The binder, a 71-residue minibinder, covered a largely helical surface of the RNA polymerase sigma factor sigM from Peptostreptococcus, where hydrophobic side chains lay among charged ones and ran out into a loop near the C-terminus. All structures and outcomes here were computed, with each edit judged by how a model rated the predicted interface, and nothing was measured.

Target sequence: MKKTDFEKIYSQYHKNLYIYALSLCGDPNLSETLVQNTFTKAYLSYKPGGSLKFWLSKVLKNEFLNHIRHEAKFVDDPQLVFDKLHSDDNPINILIEEENMREIAIAISLLPINQRSVIMYRIYMQLTDKEISQIIGTSEVNIRKIRSRARQNLKKILEERNIGDRYDRQKRK

Starting binder: SDEEARRLMRETLRLFKILINSKKNGMSEEEVEEIKAEIRRLLEILKSMEIDDSTIYFNVQSFIVLIEDFI

Binder helices 1 and 3 made most of the contacts. On helix 1, L13, F16 and I20 lay along target M101, I104 and L158, respectively. On helix 3, V65 and L66 met target I123, and D69 paired with target R122 and R147.

## Mutant 1: position 69

D69→Y had a negative predicted effect, and the model could no longer place the binder with confidence. The aspartate had formed salt bridges with target R122 and R147, plus a backbone hydrogen bond to R151. A bulky, neutral ring was probably a poor substitute among these arginines.

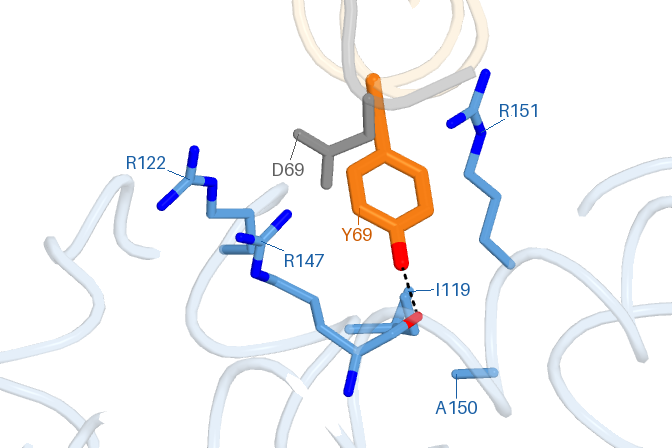
D69→Y beside target R122, R147 and R151, with the old side chain gray, the new one orange and target residues blue. These views use one predicted model apiece and draw its polar contacts as dashes; a bond that most other predictions lack is treated as absent in the text.

## Mutant 2: position 22

S22→Y left predicted affinity about the same. Neither side chain at this helix 1 position held a lasting contact with the target. Nearby, binder K17 and N21 gained hydrogen bonds to the backbone of target D165 and G164, to no evident benefit.

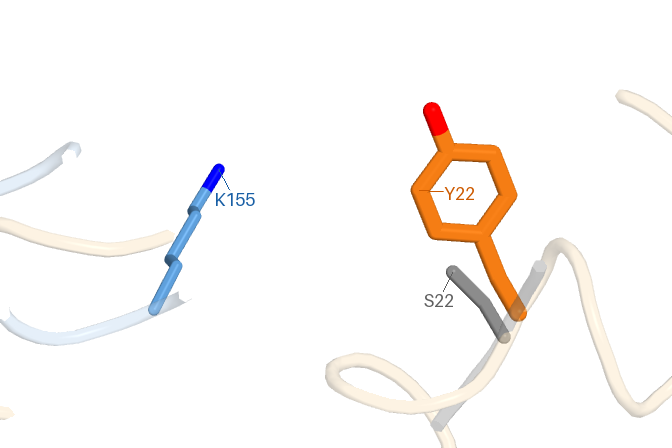
S22→Y, shown with target K155.

## Mutant 3: position 18

I18→H came out level with the parent sequence in the prediction. The isoleucine, on helix 1, had rested against D165 and Y167 in the target's loop. Histidine gave up both, and binder N25 also left Y167, suggesting that these contacts contributed little.

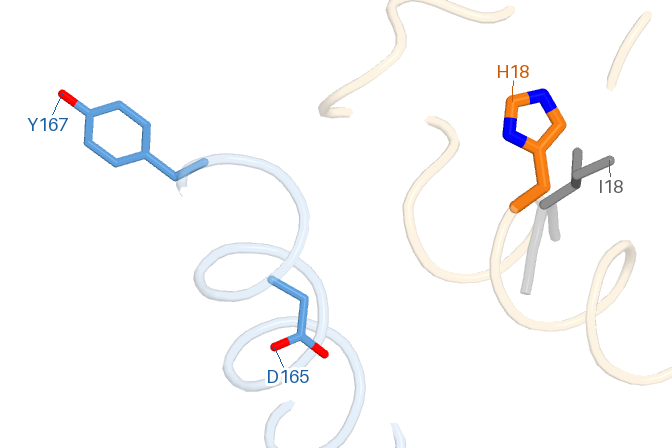
I18→H near target D165 and Y167.

## Mutant 4: positions 34, 63 and 69

E34→I/F63→I/D69→P fell far behind in the prediction, with no reliable placement of the binder. E34 had only grazed target R172, but F63 had leaned on M101 and D69 had bridged the arginines. Proline removes that charge and tends to disrupt a helix, making it a likely culprit, though the other edits may have contributed.

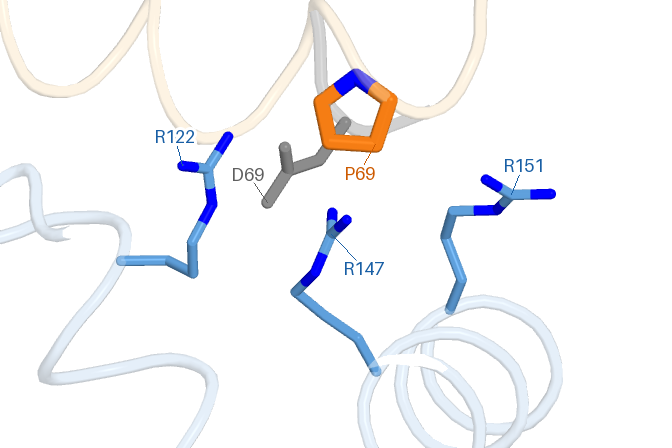
D69→P with target R122, R147 and R151, the mutant laid onto the earlier design's pose.

## Mutant 5: position 66

With L66→F, predicted affinity was much higher, and this became the parent sequence. The phenylalanine on helix 3 touched the same target residues as the leucine, I104 and I123, so the larger ring probably filled this hydrophobic site more completely. Binder M9, F16 and N59 also gained contacts with target N100, L158 and E98, respectively, consistent with a snugger fit overall.

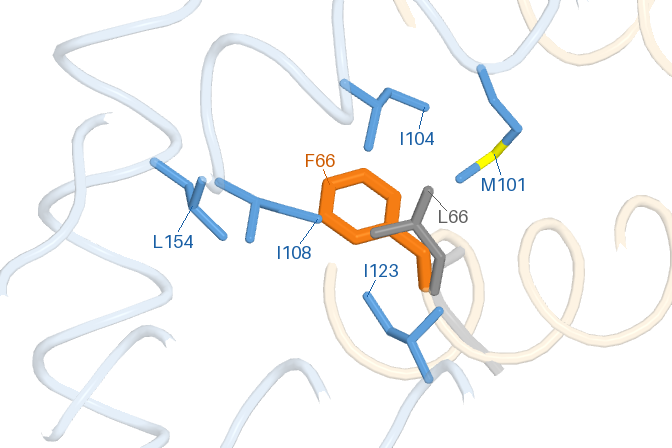
L66→F among target M101, I104, I108, I123 and L154.

## Mutant 6: position 18

The predicted effect of I18→Y was neutral. Tyrosine failed to keep the isoleucine's contact with target Y167, so an aromatic ring found no steady partner here. Binder N25 and S62 lost touch with target Y167 and Y124, also without apparent cost.

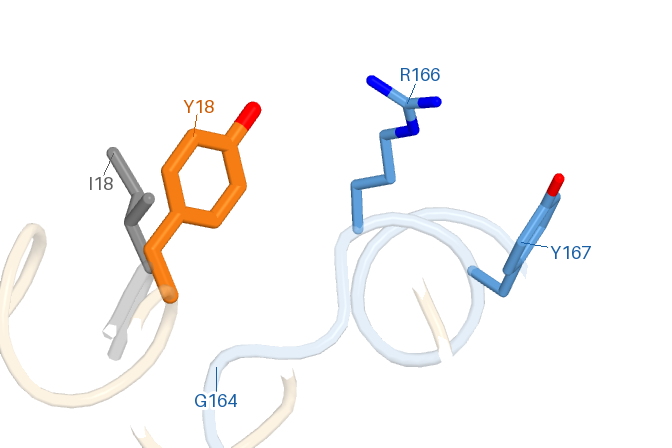
I18→Y alongside target G164, R166 and Y167.

## Mutant 7: position 13

L13→Y came out ahead in the prediction and was carried forward. In the parent sequence, this helix 1 leucine had reached only target N100. Tyrosine extended across N100, E103 and I104 and hydrogen-bonded to E103, while binder I20 gained a contact with K155. The broader coverage apparently outweighed small losses at binder M9, N59 and D69.

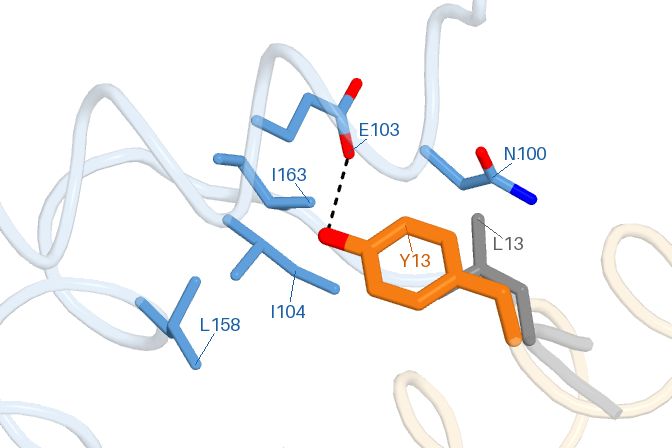
L13→Y with target N100, E103 and I104.

## Mutant 8: positions 13, 14 and 70

Y13→F/R14→D/F70→M made no appreciable difference to predicted affinity. F13 kept the ring contacts with target N100, E103 and I104 but lacked the hydrogen bond. D14 removed a positive charge near target R172 without finding a partner, and M70 lay against R151, L154 and K155 as the phenylalanine had. This hinted that the ring at 13 mattered more than its hydroxyl, although opposing effects could have cancelled.

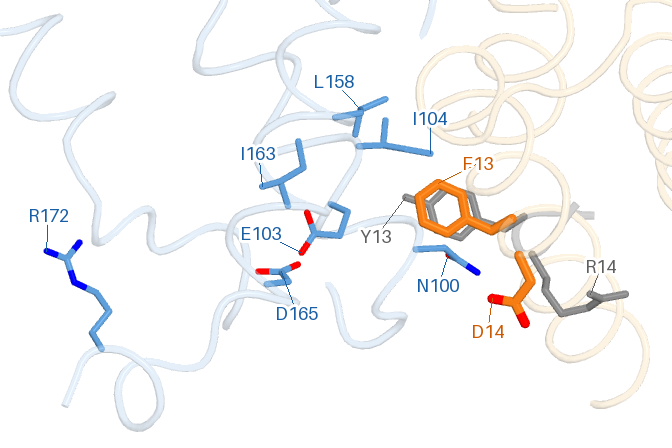
Y13→F/R14→D with target N100, E103, I104 and R172.

## Mutant 9: position 54

S54→N neither gained nor lost ground in the prediction. The serine on helix 3 had just brushed target S11, and asparagine brushed both S11 and Q12. Such glancing contact was presumably too light to matter.

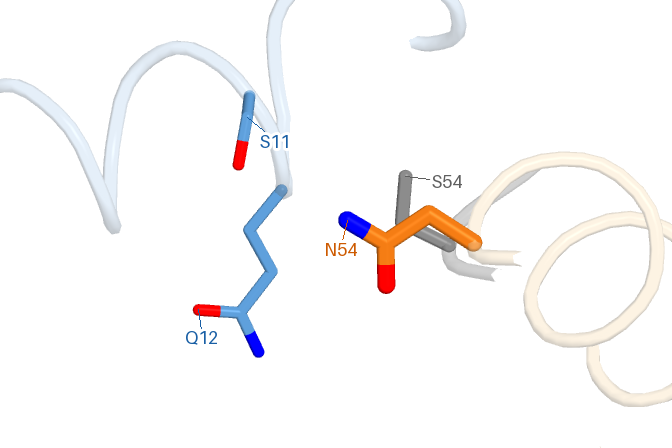
S54→N next to target S11 and Q12.

## Mutant 10: position 18

For I18→N, predicted affinity was essentially unchanged. The contact with target Y167 disappeared, as did one between binder K17 and target G164. Histidine, tyrosine and asparagine had now all let go of the loop without penalty, so position 18 seemed permissive.

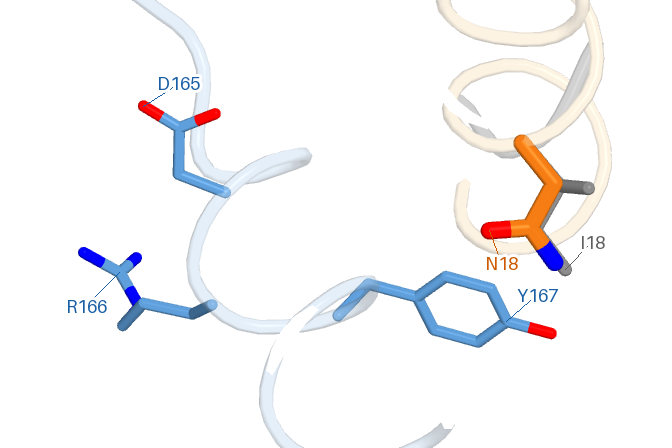
I18→N near target D165, R166 and Y167.

## Mutant 11: position 34

E34→Q had no clear predicted effect. Neither residue on helix 2 engaged the target persistently, so removing the charge broke no stable pairing. Binder K17 slipped away from target I163 and G164, which also seemed harmless.

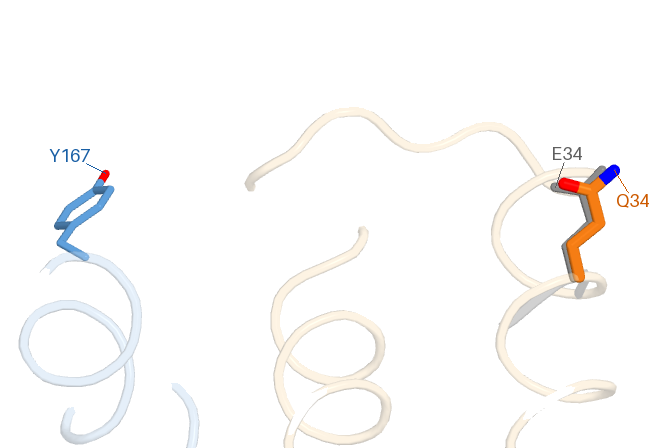
E34→Q, shown with target Y167.

## Mutant 12: position 6

R6→Y finished about even with the parent sequence in the prediction. The arginine, early in helix 1, had both lain against target E98 and formed a salt bridge with it. Tyrosine kept only the packing, and binder K17 lost target I163. The charge pair appeared dispensable.

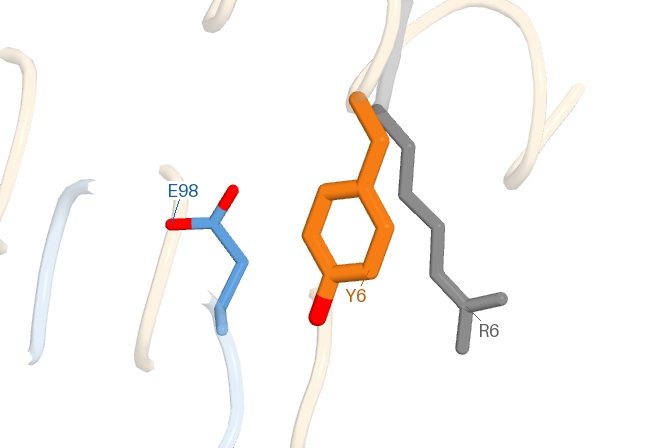
R6→Y beside target E98.

## Mutant 13: position 6

Predicted affinity held steady with R6→L. Leucine likewise stayed against target E98 without the salt bridge, while binder E34 picked up one with target R172. Together with the tyrosine result, this suggested that position 6 did not need a positive charge.

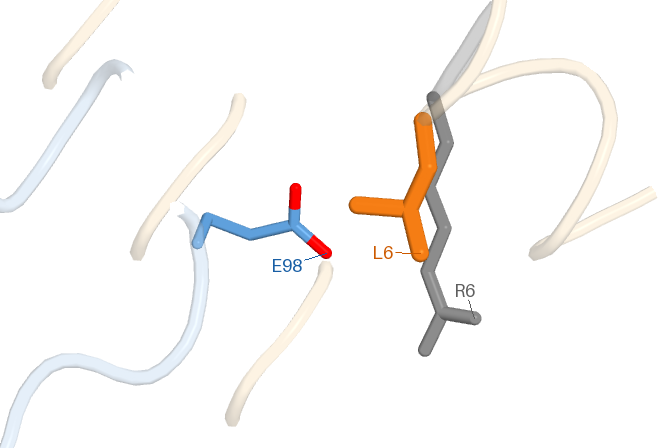
R6→L beside target E98.

## Mutant 14: positions 9, 16 and 69

The predicted effect of M9→Y/F16→S/D69→N was strongly negative. Y9 reached target E98 where methionine had skimmed N100, and binder R6 lost its hold on E98. S16 abandoned the phenylalanine's contact with target L158, and N69 kept only a hydrogen bond to R122 in place of the salt bridges. New contacts from binder F66 and F70 did not compensate. Losing either the ring at 16 or the charge at 69 could explain the drop, but the edits were not separated.

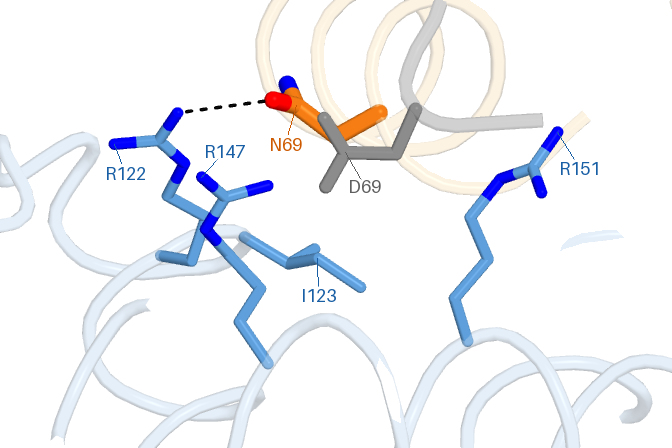
D69→N with target R122, I123, R147 and R151.

## Mutant 15: positions 55, 58 and 59

T55→N/F58→S/N59→D raised predicted affinity and became the parent sequence. On helix 3, N55 hydrogen-bonded to target K15, which threonine had merely touched. F58 had covered target Q12, Y13 and N16, whereas serine made hydrogen bonds to N16 and the backbone of Q12. D59 retained the contact with target M101 and added a salt bridge to K15. Polar partners seemed to suit this polar stretch of the target, though no single edit could take the credit.

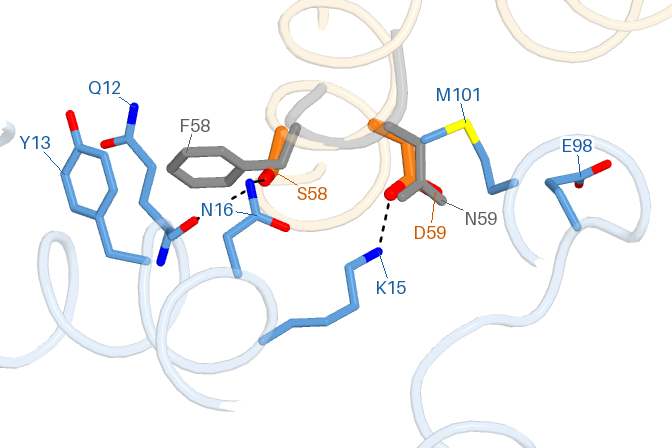
F58→S/N59→D with target Q12, K15, N16 and M101.

## Mutant 16: position 65

V65→W came out on a par with the parent sequence in the prediction. Tryptophan kept the helix 3 valine's contacts with target R122 and I123 and reached on to Q126, while binder F66 added I108. There was room for bulk here, but the contacts did not explain why it brought no gain.

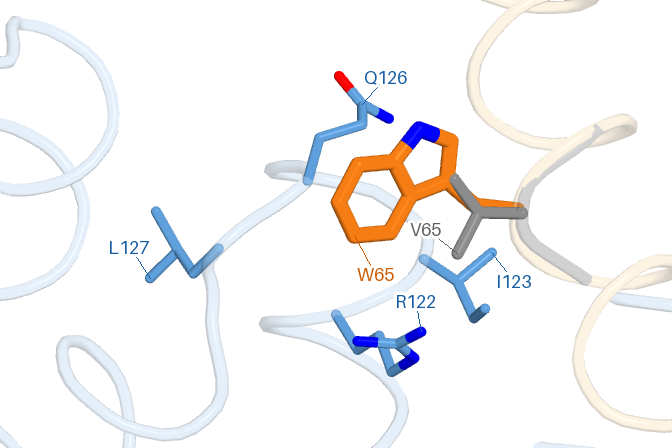
V65→W against target R122, I123 and Q126.

## Mutant 17: position 31

Reversing a charge with E31→R scarcely moved predicted affinity. The helix 2 salt bridge to target R169 vanished, and the arginine found no replacement. Binder K17 paired with target E103, so either that offset the loss or the bridge to the loop had been worth little.

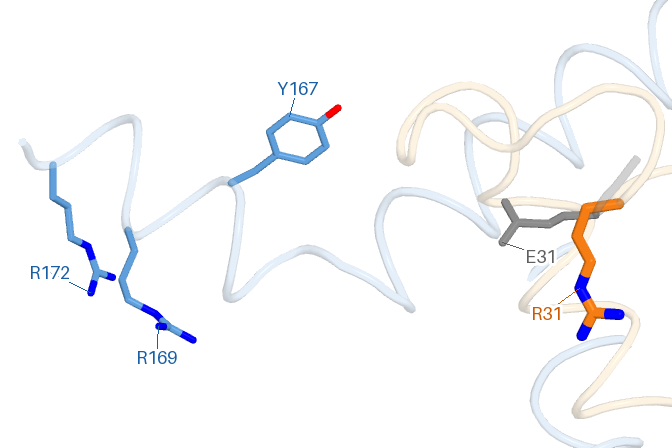
E31→R near target Y167, R169 and R172.

## Mutant 18: positions 16, 25 and 59

F16→E/N25→I/D59→L gave much lower predicted affinity. E16 lost the contact with target L158, while I25 stayed against Y167 as asparagine had. L59 touched target E98 and M101 but gave up the salt bridge to K15. Binder R6 and R10 also lost contacts with target E98, and K17 with N162. A charge beside a hydrophobic patch and the broken K15 pairing were both plausible causes.

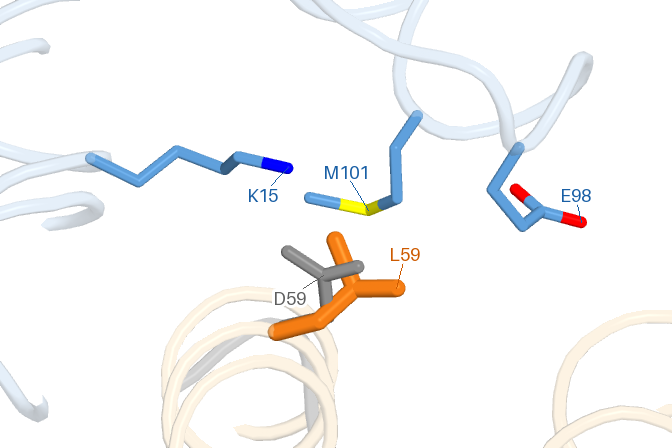
D59→L with target K15, E98 and M101.

## The final design

The best design was mutant 15, which carried L13→Y/T55→N/F58→S/N59→D/L66→F. It came out far ahead of the starting binder in the prediction, with a confidently modelled interface.

Final binder: SDEEARRLMRETYRLFKILINSKKNGMSEEEVEEIKAEIRRLLEILKSMEIDDSNIYSDVQSFIVFIEDFI

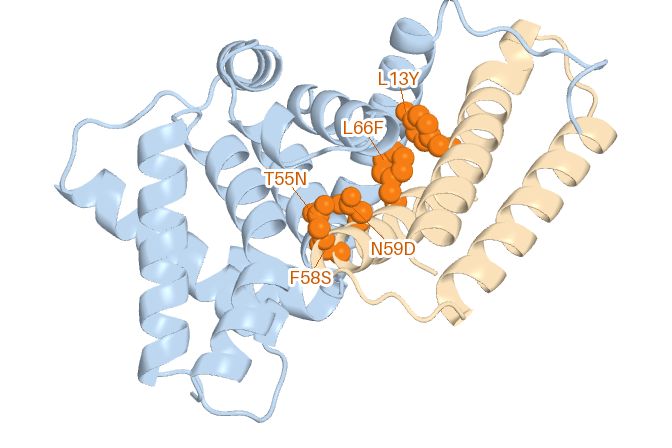
The final complex, with the target pale blue, the binder pale orange and the side chains that differ from the start as orange spheres.

## What this target wants

The predictions favored aromatic rings over the target's hydrophobic center. The clearest evidence came from single edits: phenylalanine at binder position 66, against target I104 and I123, and tyrosine at 13, across N100, E103 and I104. Around that center they favored matched polar groups, with D69 facing target R122 and R147, and N55, S58 and D59, as a set, facing Q12, K15 and N16.

The predictions argued against replacing D69, since every mutant that did so fell behind, although only tyrosine was tested alone. Polar replacements for F16, next to target L158, also looked best avoided, with the caveat that both came alongside other edits. Binder positions 6, 18, 22, 31, 34, 54 and 65 tolerated the single edits tried there, and extra bulk at these sites brought no predicted gain.